Designing a minibinder for an HTH hxlR-type domain-containing protein

Target, from Candidatus Marsarchaeota group 2: MVGVTMDSSSNGELCLCALDGVMEVLSRKWVLFTINSIGRRGVARFKDLYRELKGISPSTLTAVLRGLEAQGLVSRQQYAEIPPRVEYSLTKDGEALRRAILPLLIWASERDTRQNSRPRCEPGQYVRVV

Starting binder, 75 residues: SSDEKMIRLIIETPEEHAGDASDPAEEFVKSMDEADALEAAVLAQVKDPAMRAQKERFFRIFKRRLRRKLAREQQ

A model of the two together, with the target as the first chain:
């Protein structure tokens, strides 16, 4: 599967010149972990993500979620309650993204373990891949 | 302590997610006096005027909900 819909005009080449779209968002700290956390839960609330992503500030998490929503990777559902209840889930594109980053997460985890560059994760920090 | 954890939760929860703090807070306080004490403790730690206004709005809504909950429990 080529990554462009008009690959005949580019002779099968991919455009690598733009890193200011979704790749810019994905390069920010916490973004990949947030995608994984939402996908693993199915439906997540702000407090769930805040608790799981140890060390993130509330303002950073808010910015991450807004960026992911703006890119169409996360769906935000607000319910008519007082105060409002807000839930986050992955869109179809977000689910595809989560599947695409799995090899990266595995590679990075194995690399860090082999180099002994990080402490072992606490029990609540393990990543589920299913 | 549990008081400190609840205060931190309220301070750190953005206004757009106020339900994430309001629901646990309703289980945490059992009277309007306790709600007033919690409000005072939270506001004592908030220096930024915009943040203070957000938490004042939070408690206005929270106390209205709590008052209705307590009234139902007295029926």
């Amino acid at each position: 599967m080529v990554g462009v819909t008009m690959d005949s005009s580019s002779n099968g080449e991919l455009c690598l010149c733009a890193l200011d779209g979704v790749m810019e968002v994905l390069s920010r700290k916490w973004v990949l972990f947030t995608i994984n956390s939402i996908g693993r839960r199915g439906v997540a609330r702000f407090k769930d993500l805040y608790r799981e992503l140890k060390g993130i500030s509330p303002s950073t998490l808010t910015a991450v979620l807004r960026g992911l929503e703006a890119q169409g990777l996360v769906s935000r559902q607000q319910y008519a309650e007082i105060p409002p209840r807000v839930e986050y889930s992955l869109t179809k594109d977000g689910e595809a993204l989560r599947r695409a980053i799995l090899p990266l997460l595995i590679w990075a985890s194995e690399r860090d373990t082999r180099q002994n560059s990080r402490p072992r994760c606490e029990p609540g920090q393990y990543v589920r891949v299913v | 302590s549990s008081d400190e954890k609840m205060i931190r939760l309220i301070i750190e929860t953005p206004e757009e997610h106020a339900g994430d703090a309001s629901d646990p807070a309703e289980e945490f306080v059992k009277s309007m006096d306790e709600a007033d004490a919690l409000e005072a403790a939270v506001l004592a730690q908030v220096k930024d005027p915009a943040m203070r206004a957000q938490k004042e709005r939070f408690f206005r809504i929270f106390k209205r909900r709590l008052r209705r909950k307590l009234a139902r429990e007295q029926q």

The target site offers aromatic and nonpolar surfaces (Phe46, Tyr50, Pro58, Val86, Tyr88), positive charges (Arg45, Lys47, Arg66) and a loop bearing Ile82 and Pro83. The starting binder meets it with helices 1 and 2, the loop between them, and helix 4.

All structures and binding effects here are computed, so experiments might show something different. Each variant makes one change to the working design, the best binder so far, and a change is carried forward only where stated.

1. Binder Arg65, in helix 4, hydrogen-bonds to the backbone of target Ile82 and rests against Pro83. What does Arg65Tyr do?

Result: The variant is predicted to bind far worse, and it cannot be placed reliably on the target. A rigid ring probably cannot reach the backbone as the long, flexible arginine does.

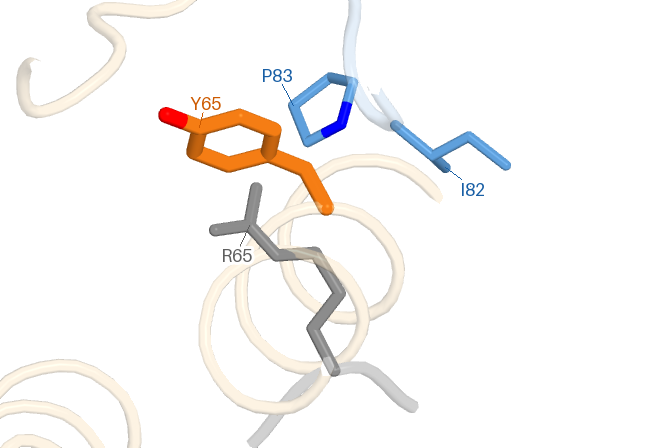
Arg65Tyr, laid onto the earlier design's pose near target Ile82 and Pro83, with the old side chain gray, the new one orange and target residues blue. Throughout, dashed lines are the polar contacts of just the one model drawn; the text follows the consensus of the predictions, so the two can differ.

2. In helix 2, binder Asp20 lies against target Arg45 and Lys47, forms a salt bridge with Arg45 and hydrogen-bonds to the backbone of Phe46 and Lys47. How does Asp20Tyr fare?

Result: Predicted binding is far worse, with no dependable arrangement of the complex. A small carboxylate can pair with arginine while accepting backbone hydrogen bonds, a combination that bulky, neutral tyrosine is unlikely to reproduce.

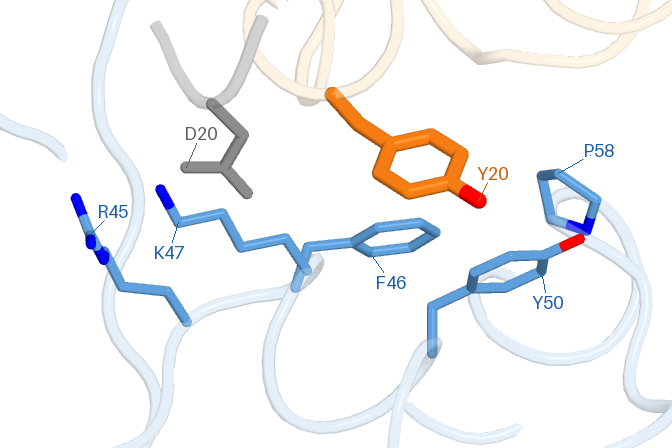
Asp20Tyr with target Arg45, Phe46, Lys47, Tyr50 and Pro58.

3. Binder Glu16, in the loop after helix 1, makes a salt bridge with target Arg66. What follows from Glu16Gln?

Result: This variant is predicted to bind worse, and its position on the target is uncertain. Glutamine is similar in size but neutral, which suggests that the negative charge matters.

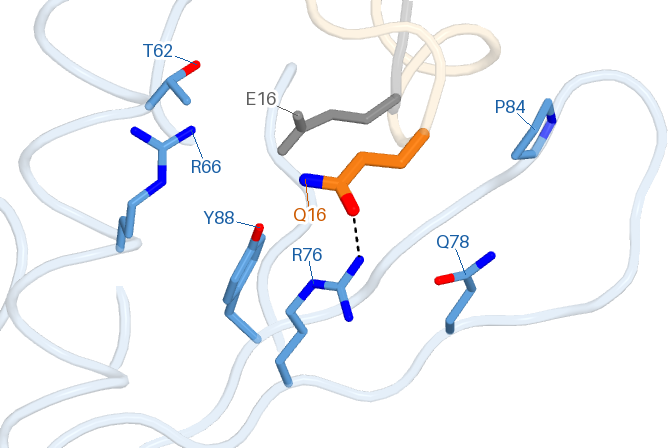
Glu16Gln among target residues including Arg66, Arg76 and Tyr88.

4. Pro14, in the same binder loop, sits against target Phe46. What is the effect of Pro14Leu?

Result: Far worse binding is predicted, without a trustworthy bound structure. Leucine is also nonpolar, so the loss may lie in proline's ability to restrict the loop's shape.

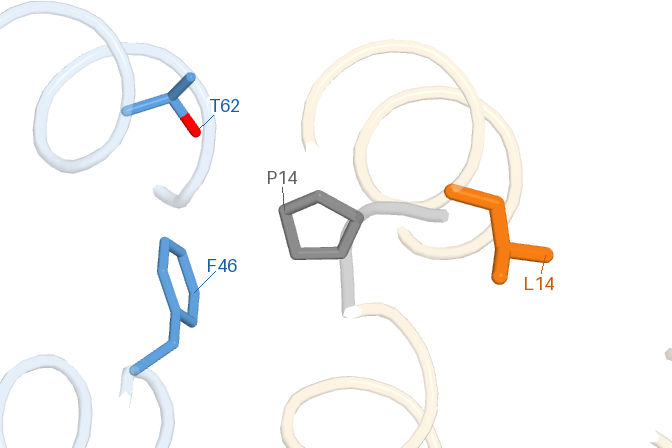
Pro14Leu beside target Phe46 and Thr62.

5. Binder Pro24, in helix 2, only grazes target Lys47. How does Pro24Asp compare?

Result: It is predicted to bind better and becomes the working design. Asp24 forms a salt bridge with target Arg51, while binder Leu9 settles against target Tyr50 and Pro58, and binder Asp20 against Phe46. Binder Glu12 loses its hydrogen bond to target Tyr50, Pro14 its contact with target Phe46, and Asp20 its bond to the backbone of target Lys47. The new charge pair and packing probably outweigh these losses.

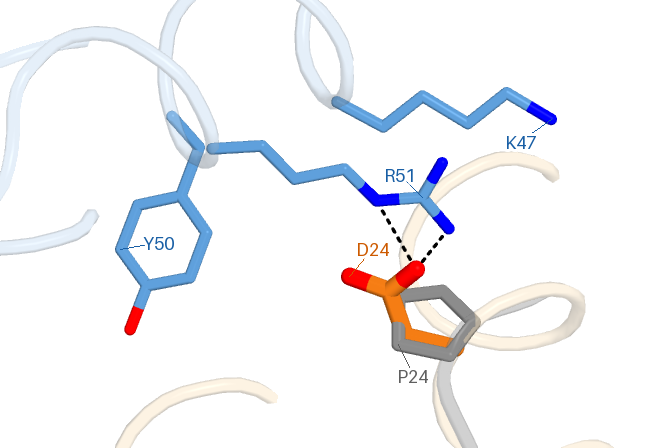
Pro24Asp near target Lys47, Tyr50 and Arg51, with the old binder laid onto the new pose.

6. Binder Leu9, in helix 1, now contacts target Tyr50 and Pro58. What happens with Leu9Val?

Result: The variant is predicted to bind worse, and how it docks is unclear. Valine may be too short to span both target residues, and it is generally less favorable in a helix.

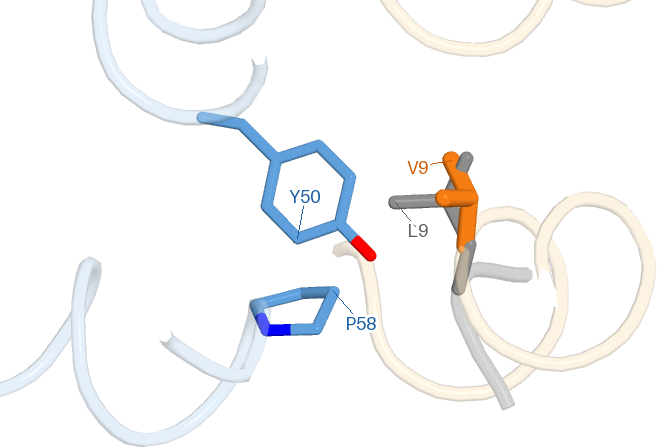
Leu9Val with target Tyr50 and Pro58.

7. Binder Ser22, in helix 2, touches target Pro83 in the starting complex but has no consistent partner in the working design. What does Ser22Met do?

Result: Better binding is predicted, so Met22 joins Asp24 in the working design. Methionine lies against target Pro83, and its longer nonpolar side chain plausibly suits that ring. The gain comes even though binder Arg65 leaves Pro83 and binder Asp23 loses a salt bridge with target Arg45.

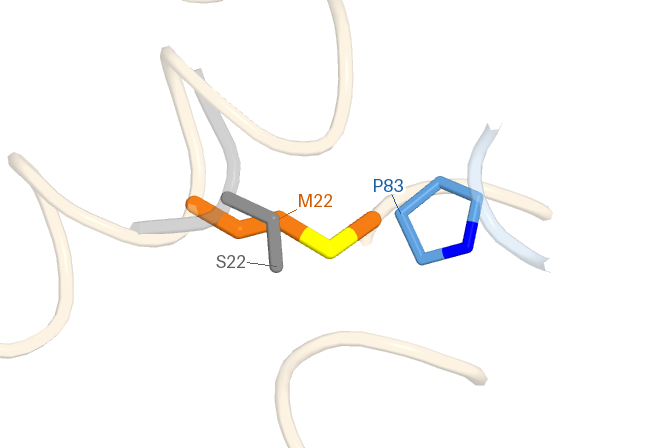
Ser22Met beside target Pro83.

8. Binder Asp24 pairs its charge with target Arg51. How does Asp24Ile fare?

Result: The variant is predicted to bind far better, and the working design now carries Met22 and Ile24. Isoleucine trades the salt bridge for packing against target Lys47 and Tyr50, and binder Thr13 gains contact with target Phe46. Covering the tyrosine ring and lysine's hydrocarbon stem appears to be worth more than either aspartate's charge pair or proline's glancing touch.

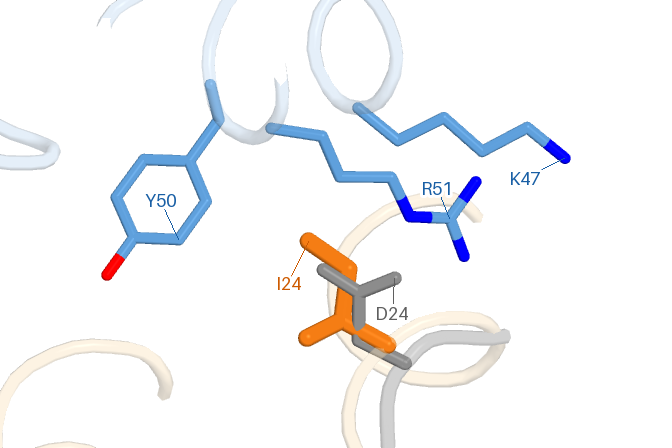
Asp24Ile with target Lys47, Tyr50 and Arg51.

9. The binder's own Lys47 lies in a loop and makes no lasting contact with the target. What comes of Lys47Ser?

Result: Predicted binding is about the same. Serine finds no partner either, which probably explains the tolerance. Binder Glu12 loses a hydrogen bond to the backbone of target Ser59 at no evident cost.

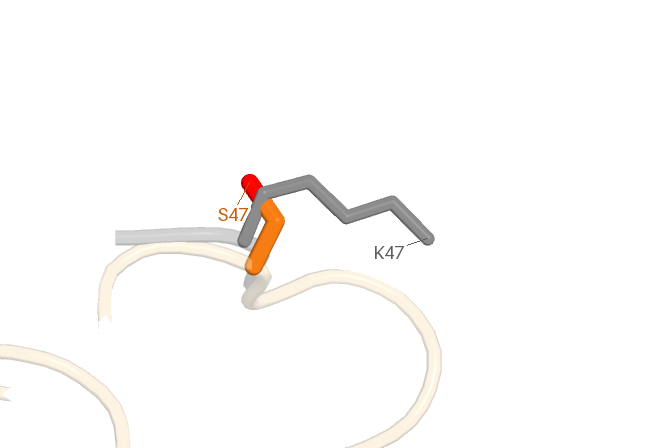
Binder Lys47Ser, with no target residue close enough to be drawn.

10. Binder His17, in the loop before helix 2, nestles against target Phe46, Val86 and Tyr88 and hydrogen-bonds to Tyr88. What does His17Gly do?

Result: This variant is predicted to bind far worse. Glycine keeps none of those contacts, and binder Lys5, Thr13 and Glu16 lose their respective target partners Tyr50, Phe46 and Arg76. Removing the ring likely both uncovers the patch and loosens the loop.

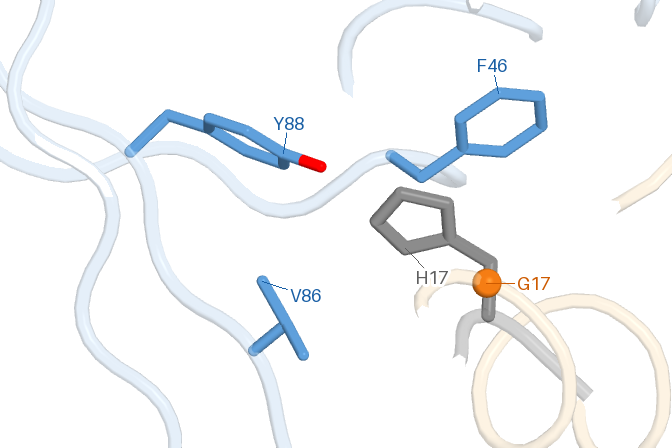
His17Gly with target Phe46, Val86 and Tyr88.

11. Binder Asp20 now touches target Arg45, Phe46 and Lys47, with a salt bridge to the first and hydrogen bonds to the backbone of the others. How does Asp20Thr compare?

Result: Binding is predicted to be far worse, and no reliable placement emerges. Since small threonine fails as large tyrosine does, the position seems to need the carboxylate itself.

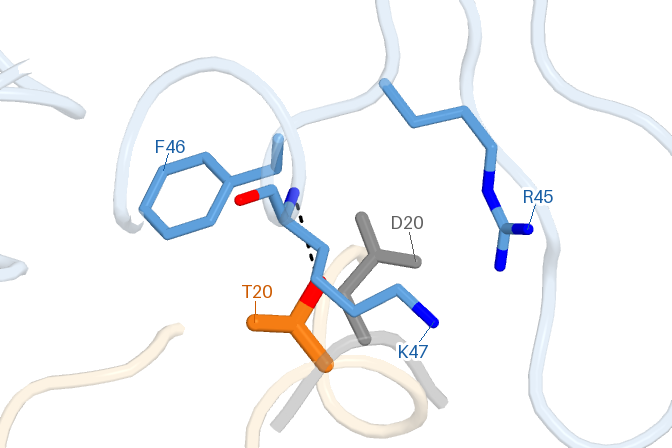
Asp20Thr with target Arg45, Phe46 and Lys47.

12. Binder Arg8, in helix 1, just brushes target Ser57 and Pro58. What is the effect of Arg8Ala?

Result: The variant is predicted to bind about as well. Alanine still skims Pro58, while binder Lys5 loses contact with target Tyr50. The long arginine side chain apparently contributes little.

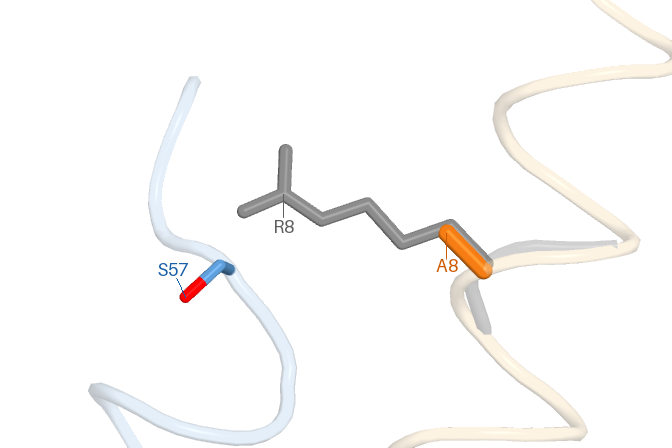
Arg8Ala near target Ser57.

13. Binder Leu9 rests on target Tyr50 and Pro58. What happens with Leu9Gln?

Result: Worse binding is predicted. Glutamine hardly reaches either residue, and binder Lys5 and Glu12 stop packing against target Tyr50 and Ser59, respectively. A polar amide is probably a poor match for these ring surfaces.

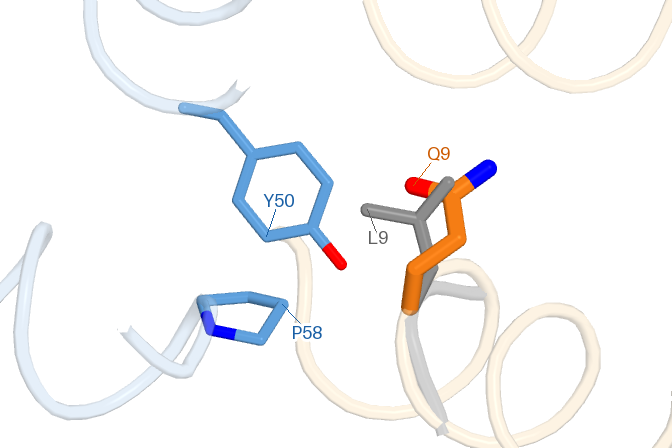
Leu9Gln with target Tyr50 and Pro58.

14. Binder Arg8 makes only marginal contact with target Ser57 and Pro58. How does Arg8Lys fare?

Result: Predicted binding is essentially unchanged, and lysine touches the same residues just as lightly. Together with the alanine variant, this suggests that neither charge nor length matters much here.

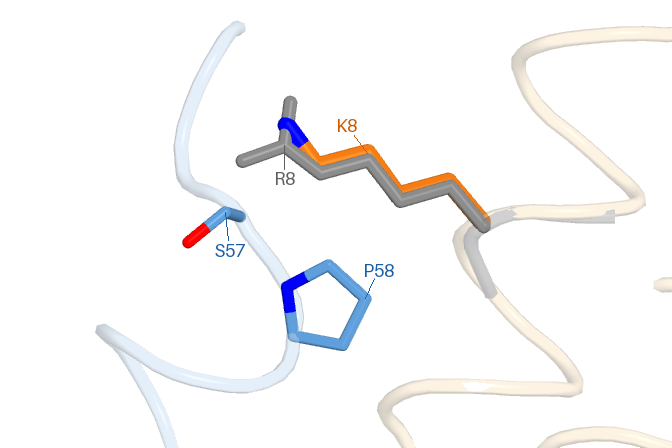
Arg8Lys near target Ser57 and Pro58.

15. Binder Glu12, in helix 1, lies against target Pro58 and Ser59 and hydrogen-bonds to both the side chain and backbone of Ser59. What does Glu12Leu do?

Result: It is predicted to bind about the same. Leucine keeps only the Pro58 contact, and binder Lys5 leaves target Tyr50. The Ser59 hydrogen bonds may bring little net benefit, perhaps because water can replace them.

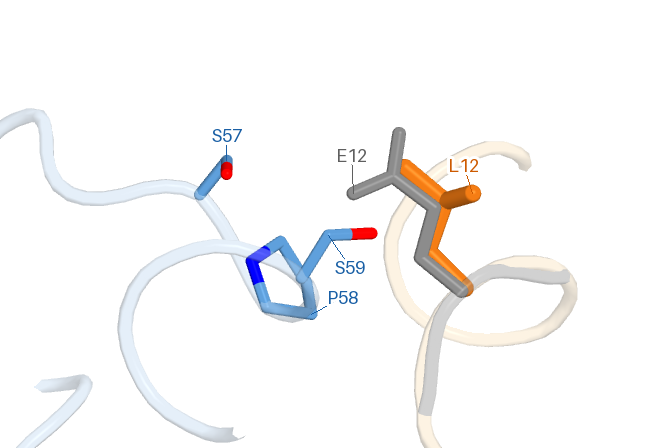
Glu12Leu with target Ser57, Pro58 and Ser59.

16. With Met22 and Ile24 in the binder, its Leu9 still contacts target Tyr50 and Pro58. What does Leu9Val do in this setting?

Result: The variant is predicted to bind far worse, with no well-defined docking. The intervening gains evidently do not make up for valine, whose shorter reach remains a likely problem.

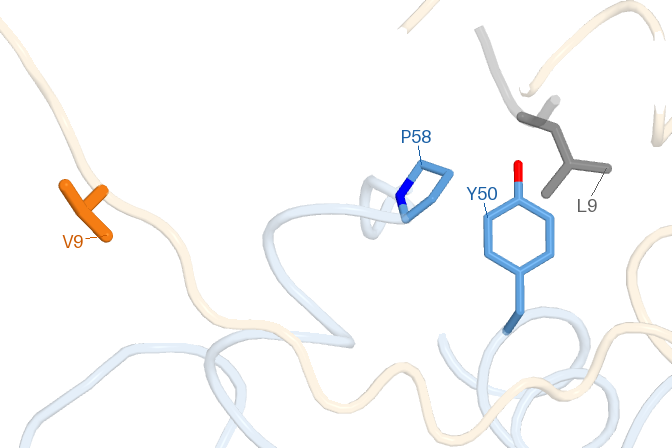
Leu9Val, laid onto the earlier design's pose, with target Tyr50 and Pro58.

17. Binder Glu12 touches target Pro58 and Ser59 and hydrogen-bonds to the latter. How does Glu12Asp compare?

Result: No clear difference in binding is predicted. The shorter aspartate contacts only Pro58, and binder Lys5 again loses target Tyr50. As with leucine, the Ser59 bonds appear dispensable.

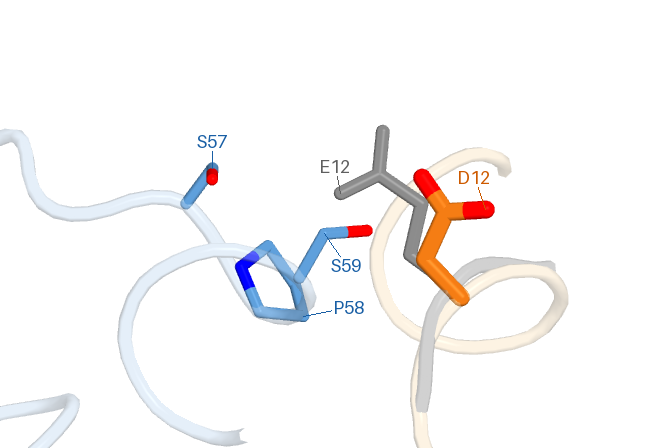
Glu12Asp with target Ser57, Pro58 and Ser59.

18. Binder Glu27, in helix 2, forms a salt bridge with target Arg51. What follows from Glu27His?

Result: This variant is predicted to bind worse. Histidine makes only faint contact with Arg51, and the missing negative charge is the likely cause.

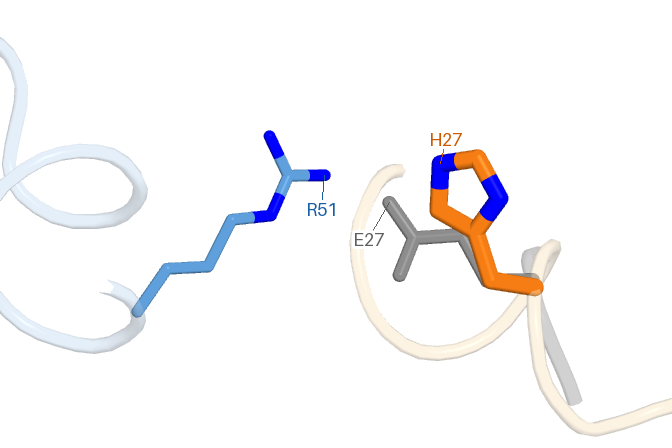
Glu27His beside target Arg51.

The best design overall is variant 8, which differs from the start by Ser22Met and Pro24Ile. It is predicted to bind far better than the starting binder, and its interface is modelled with confidence.

Final binder: SSDEKMIRLIIETPEEHAGDAMDIAEEFVKSMDEADALEAAVLAQVKDPAMRAQKERFFRIFKRRLRRKLAREQQ

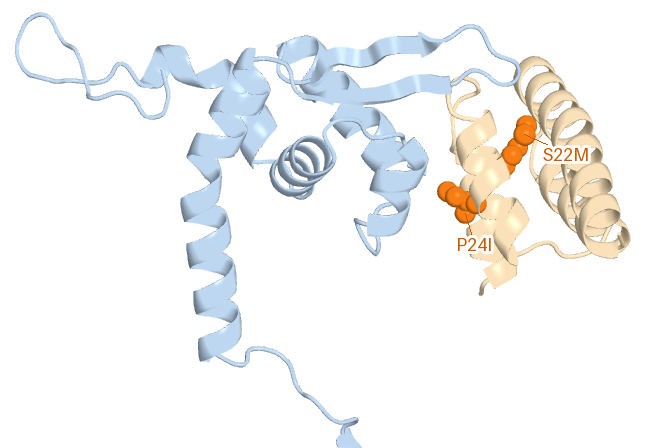
The whole final complex, with the target pale blue, the binder pale orange and the changed side chains, Met22 and Ile24, as orange spheres.

For this target, the predictions favor a binder anchored by Asp20, whose carboxylate engages target Arg45 and the adjoining backbone, and by His17, whose ring meets target Phe46, Val86 and Tyr88. They also favor sizeable nonpolar side chains: binder Leu9 on target Tyr50 and Pro58, Ile24 on target Lys47 and Tyr50, and Met22 on target Pro83. Negative charge is preferred at binder position 16, facing target Arg66 at first and Arg76 in the final complex, and at position 27, facing target Arg51.

Binder positions 8, 12 and 47 tolerate the changes tried, without predicted gain. The predictions argue against shortening Leu9 or making it polar, removing the His17 ring, and neutralizing Glu16, Asp20 or Glu27. Pro14Leu and Arg65Tyr are also disfavored, though both are tested only in the starting binder, and Arg65 is not among the final contacts.